Researcher: How does a nanobody grip a site made mostly of loops, where greasy side chains sit among histidines, arginines and backbone groups that cost energy to strip of water? The target is a (2Fe-2S)-binding protein.

Target sequence: MPHPVAKRSAVPPGTTLRVEVDGVEVLLCNVDGEIYAVEDLCTHDGGPLDQGELQGCRIMCPRHGALFDVTSGRALTLPAVVPLPTYEVRIEGDDIFVEV

Starting nanobody: QVQLVESGGGSVQAGGSLRLSCAASGQTSSITYMGWFRQAPGKEREGVAALRVSSGTTYYADSVKGRFTVSLDNAKNTVYLQMNSLKPEDTALYYCAALVIRYLGFDDLEPTQYWGQGTQVTVSA

The two are predicted to dock like this:
């Protein structure tokens, strides 16, 4: 059985939380009560996304302002053109599980 | 503040080539990146290629690497997308994009992205 990576209560709506799962840095994103998981790595230059702002379903890379849709990983604006890797999320009670 | 006009779209058979152009006008000296996105019918818009204006460094989506080349003519403020070995799945409305980044000091920045109107590319089997 996999272990939970975080508590859902630790990721309130509109917030993000970086966790490490099997050596991968993952950003958990709460979009209106739904938890999504993307790799915490801007595909433009490799910078982390966890210091970026989440607005709705969009996370902004703090280095050059690339926007990504966290529900799909899609790059929405320059300079990014490669989508983020996304990961499957399961919620059991207050426990978040991520398959990397 | 920045206007983008694409041209060069059209119809071509699979395996063929097209070159898209995007002319930028207005406050073009502020542009930090230029590039291309595309939207196929029934799909979300996706990134294709990007270029950093200052260095000429290029970035590509995996689906187009080796087939598409983005380039810039600084004197004309025009970005190009050379599309070779075209496939039916490349059929889409192709949008030029330009990014202006304002650095507001400290750790604050304000990105603004400008879009062209799109030019249709259709690749028949």
């Amino acid at each position: 059985m996999p272990h939970p990576v975080a508590k859902r209560s630790a990721v309130p709506p509109g917030t993000t939380l970086r966790v490490e799962v099997d050596g991968v840095e993952v950003l958990l994103c709460n979009v209106d009560g739904e938890i999504y998981a993307v790799e915490d790595l801007c595909t433009h230059d490799g910078g982390p996304l966890d210091q970026g702002e989440l607005q709705g379903c969009r996370i902004m890379c703090p280095r050059h302002g690339a926007l990504f849709d966290v529900t799909s990983g899609r790059a929405l604006t320059l300079p990014a053109v490669v989508p983020l890797p996304t990961y499957e999320v399961r919620i059991e009670g207050d426990d978040i599980f991520v398959e990397v | 503040q920045v206007q983008l006009v694409e041209s060069g779209g059209g119809s071509v058979q699979a395996g063929g080539s097209l070159r898209l152009s995007c002319a930028a006008s207005g406050q073009t000296s502020s542009i930090t990146y230029m590039g291309w996105f595309r939207q196929a019918p029934g799909k979300e818009r996706e990134g294709v290629a990007a270029l950093r204006v200052s260095s000429g460094t290029t970035y590509y989506a995996d689906s187009v690497k080796g087939r598409f080349t983005v380039s810039l003519d600084n004197a004309k403020n025009t970005v190009y997308l050379q599309m070779n070995s075209l496939k039916p799945e490349d059929t889409a409305l192709y949008y030029c994009a330009a990014l202006v980044i304002r650095y507001l000091g400290f750790d604050d920045l304000e990105p603004t992205q400008y879009w062209g109107q799109g030019t249709q590319v259709t690749v028949s089997a």

Modeller: The structures and binding outcomes here are all predictions, with no experimental affinity data behind them. Numbering is sequential along each chain, not an antibody scheme. Initially, binder Tyr33 and Tyr59 hydrogen-bond to target His44, while binder Tyr33, Phe37, Ala97, Leu99 and Gln113 surround target Leu78. Each mutant is compared with the parent, the best design so far.

Researcher: What do P111F and Q113N do in CDR3?

Modeller: Predicted affinity is essentially unchanged, so the parent stays. Phe111 keeps proline's contacts with target Met60 and Gly65 and adds His64. The shorter Asn113 still meets target Thr77 but loses the packing and backbone hydrogen bond at Leu78. Gain and loss may cancel.

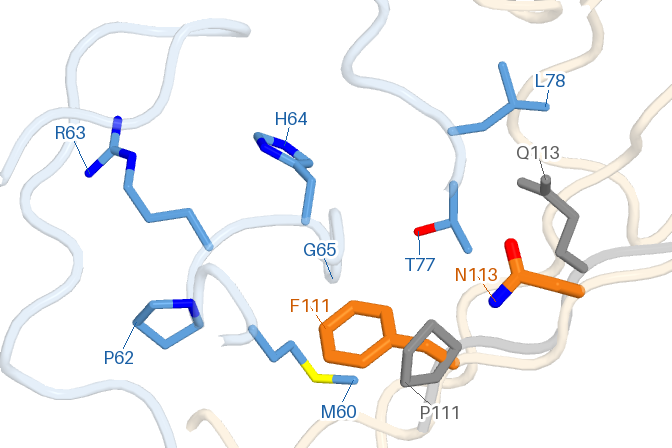
P111F and Q113N near target Met60, His64, Thr77 and Leu78, with old side chains gray, new ones orange and target residues blue. The close-ups each come from a single predicted structure, whose polar contacts are dashed; a bond that most other predictions lack is treated as absent in the text.

Researcher: And A97L, L99M and Y103T, also in CDR3?

Modeller: This mutant is expected to be a weaker binder and is dropped. Ala97 and Leu99 pack against target Leu78 in the parent, while Tyr103 grazes target Arg63 and His64. Leucine at 97 may crowd the site, but no reliable pose emerges to show it.

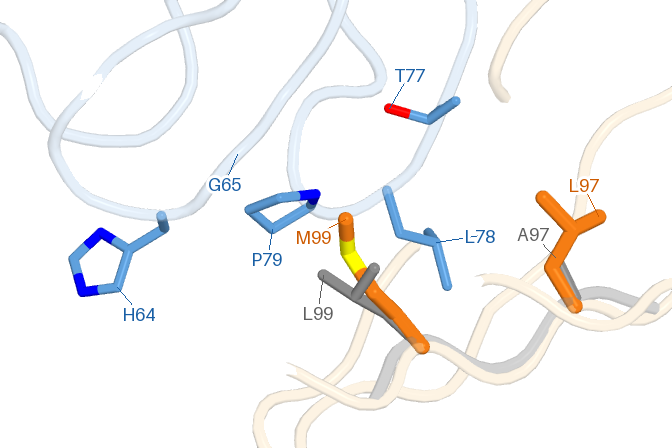
L99M and A97L beside target Thr77, Leu78 and Pro79.

Researcher: What about G35V in CDR1, with I101V and L109N in CDR3?

Modeller: Predicted affinity falls steeply, and the parent stands. The binding mode is uncertain, but valine adds bulk where Gly35 lies close to target Leu78, and the other replacements reduce the hydrocarbon that covered target His64. Either could matter.

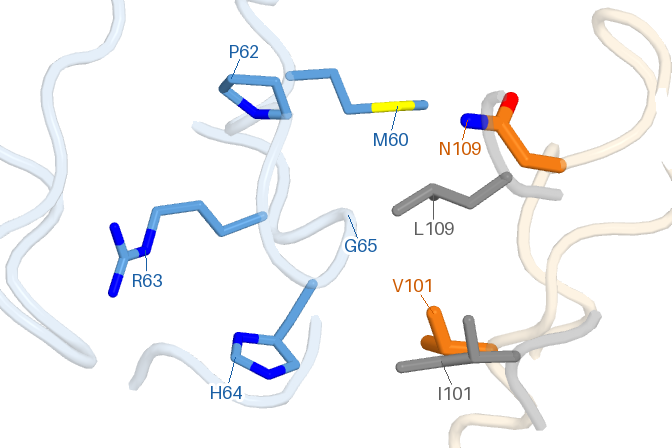
L109N and I101V, overlaid on the parent's pose, near target Arg63 and His64.

Researcher: Suppose A50D in CDR2 joins Y103Q and L109N?

Modeller: The combination is computed to be unfavorable and is set aside, with no dependable pose. Ala50 skims target Leu78, Pro79 and Val81, plausibly a poor home for a charge, though the polar CDR3 replacements could also be responsible.

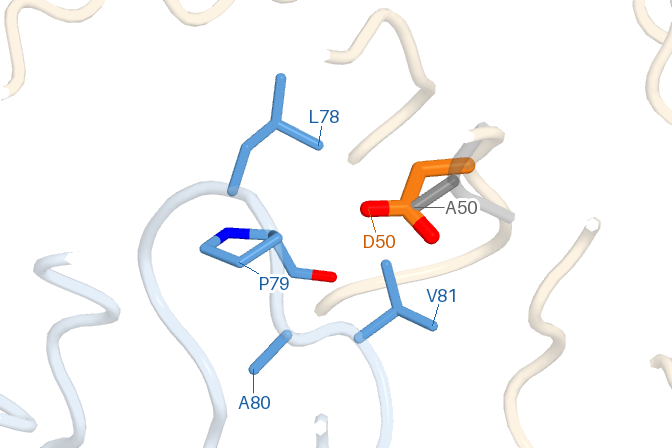
A50D near target Leu78, Pro79 and Val81.

Researcher: How do Y59A, L99K and Q113N fare?

Modeller: They are predicted to strengthen binding, and this mutant becomes the parent. Like leucine, Lys99 packs on target Leu78, but it also hydrogen-bonds to the target backbone at Gly65 and Leu78. Lysine offers a greasy stem and an amine tip suited to carbonyl oxygens. That may outweigh losing the hydrogen bonds from Tyr59 to target His44 and from Gln113 to target Leu78. Binder Phe37 also picks up target Val81.

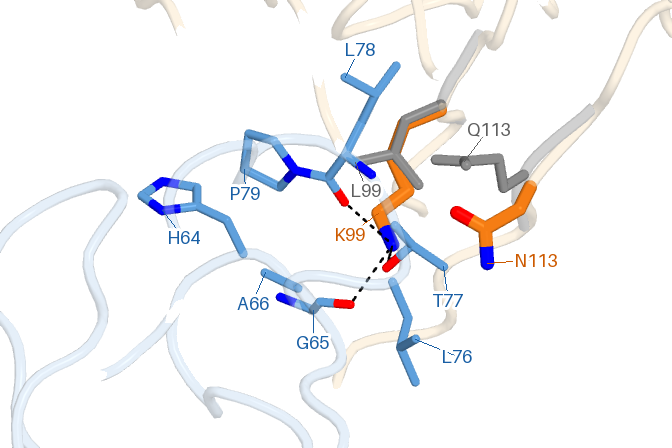
L99K and Q113N beside target Gly65, Thr77 and Leu78.

Researcher: From there, what about G35W, A97E and K99Y?

Modeller: A much weaker binder is expected, so none is kept. There is no trustworthy pose, but these replacements put bulk and an acid beside target Leu78 and remove the lysine's amine, all plausible costs.

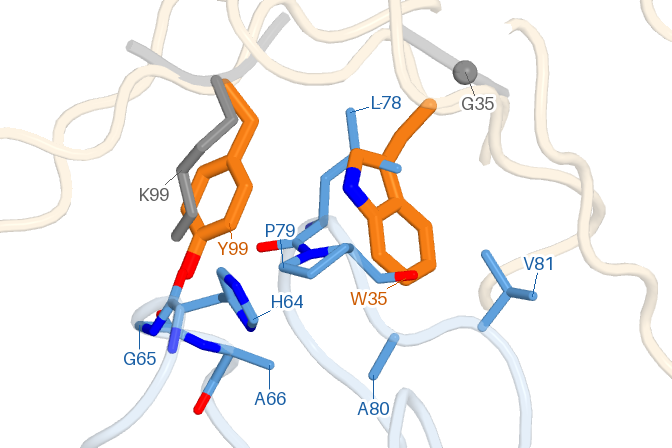
K99Y and G35W, overlaid on the parent's pose, near target Gly65 and Leu78.

Researcher: And L109I, P111S and N113F?

Modeller: These are computed to be strongly unfavorable, and the parent remains. Its residues there pack on target Arg63, Met60 with Gly65, and Thr77, respectively. Serine offers methionine little nonpolar surface, and phenylalanine may be too large beside threonine, though the mutant cannot be placed with confidence.

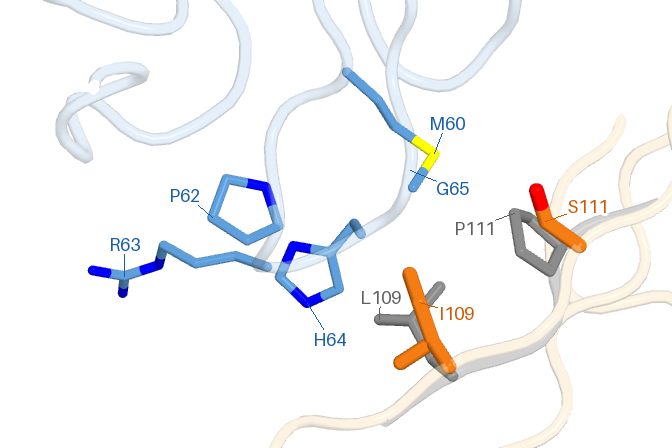
L109I and P111S near target Met60, Arg63 and Gly65.

Researcher: What happens with Y33F and M34L in CDR1, plus P111F?

Modeller: Predicted affinity rises, giving a new parent. Phe33 keeps tyrosine's packing on target His44, His64, Leu78 and Pro79, so the hydroxyl seems dispensable. Leu34, like methionine, only brushes target Leu78. Phe111 again adds target His64, though its earlier appearance brought no net gain, and the credit cannot be divided.

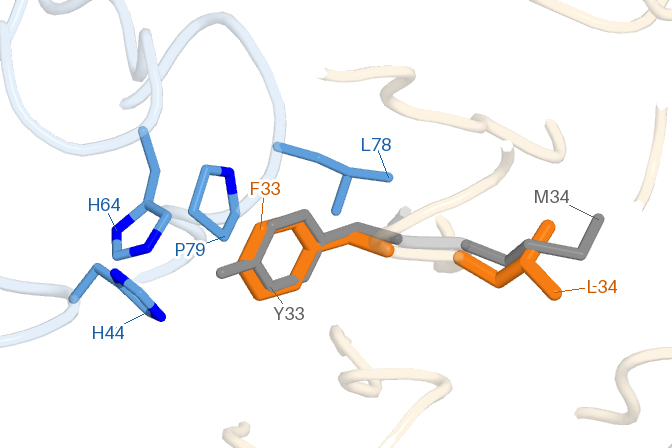
Y33F and M34L near target His44, His64, Leu78 and Pro79.

Researcher: How about F33L, A59N and L109F?

Modeller: They are predicted to weaken binding greatly and are discarded. Leu33 holds target Leu78 and Pro79 but loses both histidines, which a flat ring probably covers better. Asn59 gains target Val81 as binder Phe37 loses it, and Phe109 makes little contact. Binder Arg52 gains a hydrogen bond to target His44, but binder Glu44 nears the like-charged target Asp69.

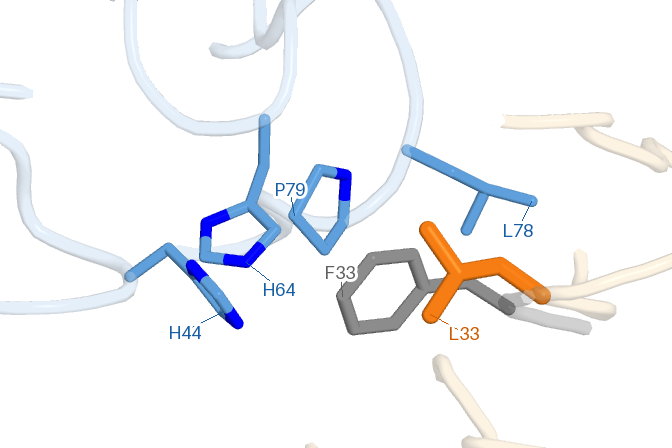
F33L beside target His44, His64, Leu78 and Pro79.

Researcher: And F33L with G35T and F111S?

Modeller: Predicted affinity falls sharply, leaving the parent in place. No pose is credible, but both rings that covered target His64 are gone, and threonine may crowd target Leu78.

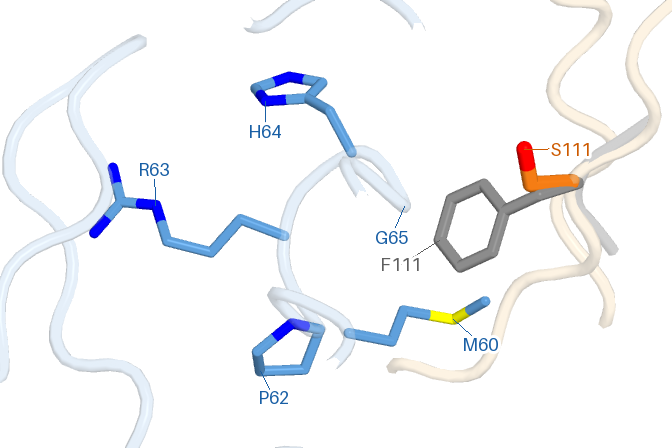
F111S, overlaid on the parent's pose, near target Met60, His64 and Gly65.

Researcher: What do F33W and L34W give?

Modeller: The pair is computed to be highly unfavorable and is not kept. Trp33 retains target His44, Leu78 and Pro79 but loses His64, while Trp34 remains marginal to the interface. The contacts hardly explain so large an effect. Position 34 usually faces a nanobody's core, where tryptophan might strain the fold.

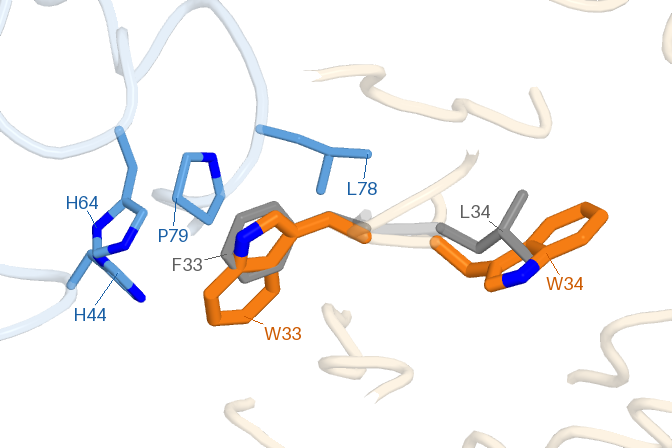
F33W and L34W near target His44, His64, Leu78 and Pro79.

Researcher: What about K99L, F106S and N113Q?

Modeller: This mutant is expected to be a weaker binder, so the parent stays. Leu99 packs on target Leu78 and Pro79 but cannot make lysine's hydrogen bonds. Position 106 has no steady contact either way. Gln113 hydrogen-bonds to target Thr77 and the Leu78 backbone, and binder Arg45 and Trp115 gain contacts, apparently without making up for the lysine or for binder Phe37 leaving target Val81.

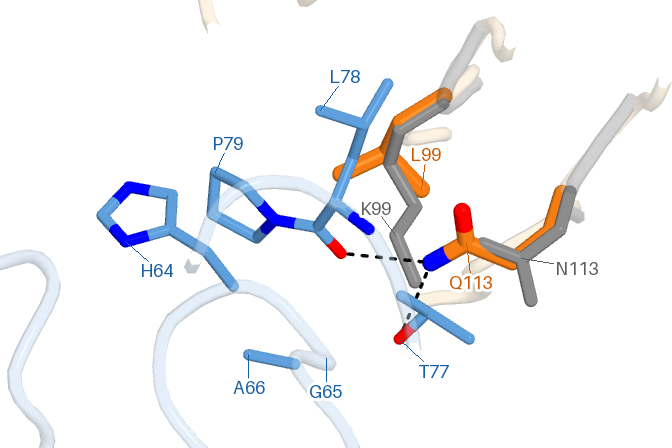
K99L and N113Q beside target Gly65, Thr77, Leu78 and Pro79.

Researcher: And F33N, G35F and N113F?

Modeller: Together they are predicted to weaken binding severely, and they are dropped. The pose is unresolved. Asparagine probably cannot replace Phe33's broad packing, and the new rings may not fit beside target Leu78 and Thr77.

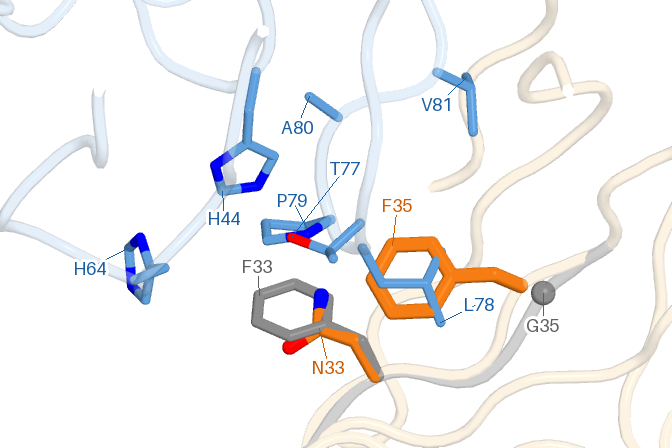
F33N and G35F, overlaid on the parent's pose, near target His44, His64 and Leu78.

Researcher: What of R52Q in CDR2 with F106Y in CDR3?

Modeller: These replacements are computed to be favorable, and the mutant becomes the parent. Arg52 only grazed target His64, and neither Gln52 nor either ring at 106 touches the target steadily. The contacts do not explain the gain.

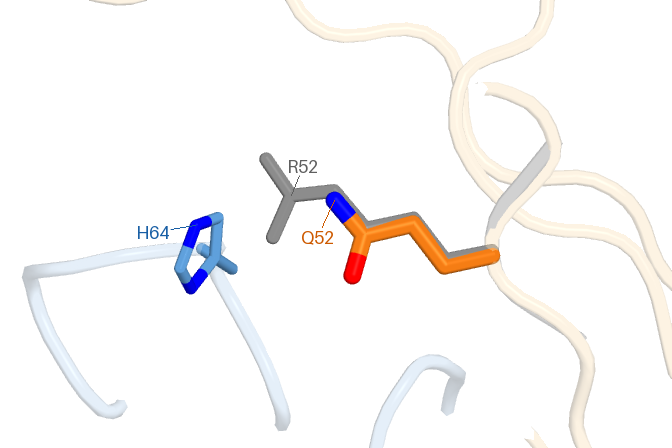
R52Q near target His64.

Researcher: How do A59Y, K99L and L109E compare?

Modeller: Predicted affinity falls a long way, and the parent holds. Tyr59 recovers its hydrogen bond to target His44, but Leu99 forfeits those to the target backbone, and Glu109 merely skims target Pro62. Binder Phe37, Arg45 and Phe111 also lose contact with target Val81, Arg74 and Arg63, respectively, suggesting a wider loosening.

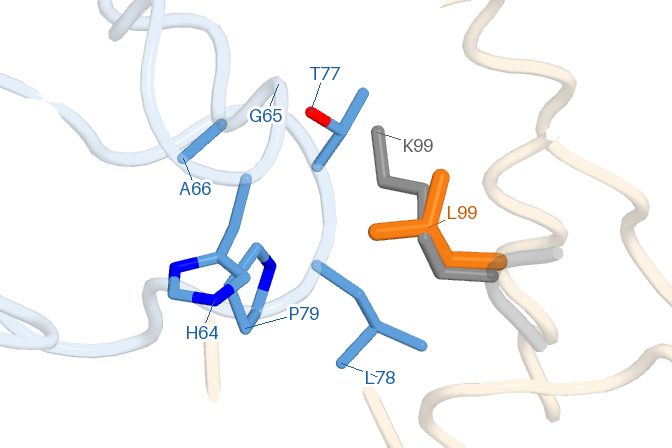
K99L beside target Gly65 and Leu78.

Researcher: And F33L with L34M?

Modeller: The result is expected to be a far weaker binder and is set aside. Leu33 again misses target His44 and His64, and binder Phe37 loses target Val81. Since Met34 has the same faint contact as leucine, the missing ring is the likelier cause.

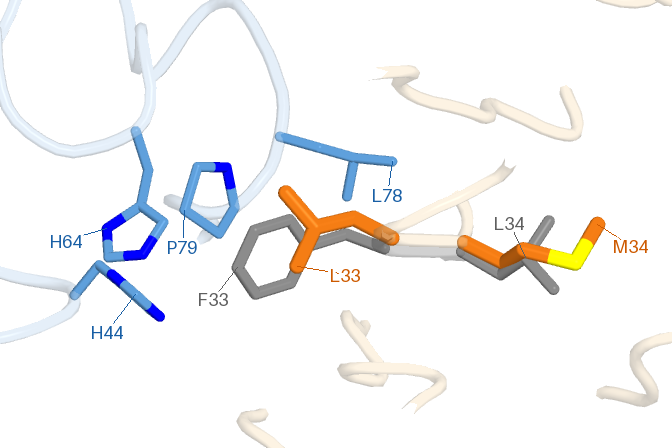
F33L and L34M near target His44, His64, Leu78 and Pro79.

Researcher: What about F33Y, K99L and R102E?

Modeller: They are predicted to weaken binding and are not carried forward. Tyr33 hydrogen-bonds to target His44 but loses His64, Leu99 again lacks the backbone hydrogen bonds, and position 102 stays out of steady contact. Binder Glu44 also approaches target Asp69. The recurring loss of lysine is suggestive, though never isolated.

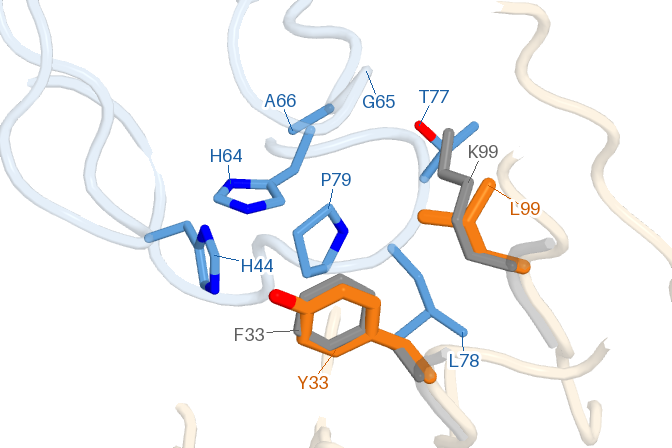
F33Y and K99L beside target His44, His64, Gly65 and Leu78.

Researcher: Which design is best overall?

Modeller: The one carrying Y33F, M34L, R52Q, Y59A, L99K, F106Y, P111F and Q113N. It is expected to be a much stronger binder than the start, and its interface is modelled with confidence.

Final nanobody: QVQLVESGGGSVQAGGSLRLSCAASGQTSSITFLGWFRQAPGKEREGVAALQVSSGTTAYADSVKGRFTVSLDNAKNTVYLQMNSLKPEDTALYYCAAKVIRYLGYDDLEFTNYWGQGTQVTVSA

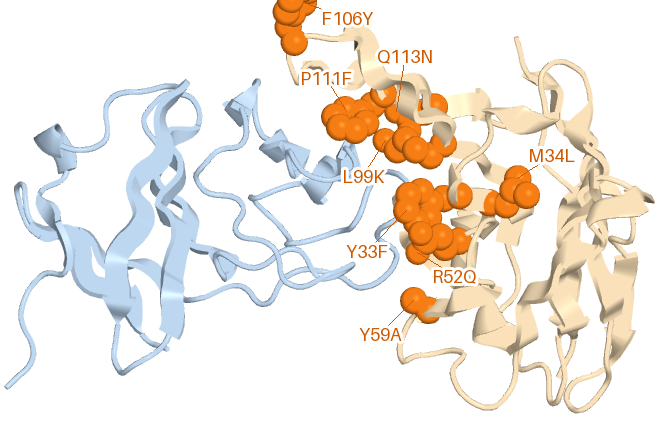
The whole final complex, with the target pale blue, the binder pale orange and side chains that differ from the start as orange spheres.

Researcher: So what does this target want from a binder?

Modeller: The predictions favor nonpolar packing around target Leu78 and His64, supported by well-placed polar groups. Binder position 33 suits phenylalanine, spanning target His44, His64, Leu78 and Pro79. Position 99 suits lysine, which packs on target Leu78 while reaching the backbone there and at Gly65. Binder Ile101 and Phe111 cover target His64, with Phe111 extending to Met60, and Asn113 rests on target Thr77. In the framework, Phe37 lies along target Leu76 to Leu78 and Val81, while Glu44 forms a salt bridge with target Arg74 and Arg45 makes a backbone hydrogen bond to it.

The predictions argue against enlarging binder Gly35 or Ala97, putting an acid at 50, losing the ring at 33 or the lysine at 99, and using tryptophan at 33 and 34, serine at 111 or phenylalanine at 113. All these warnings come from combined replacements, so blame for any single one remains an inference.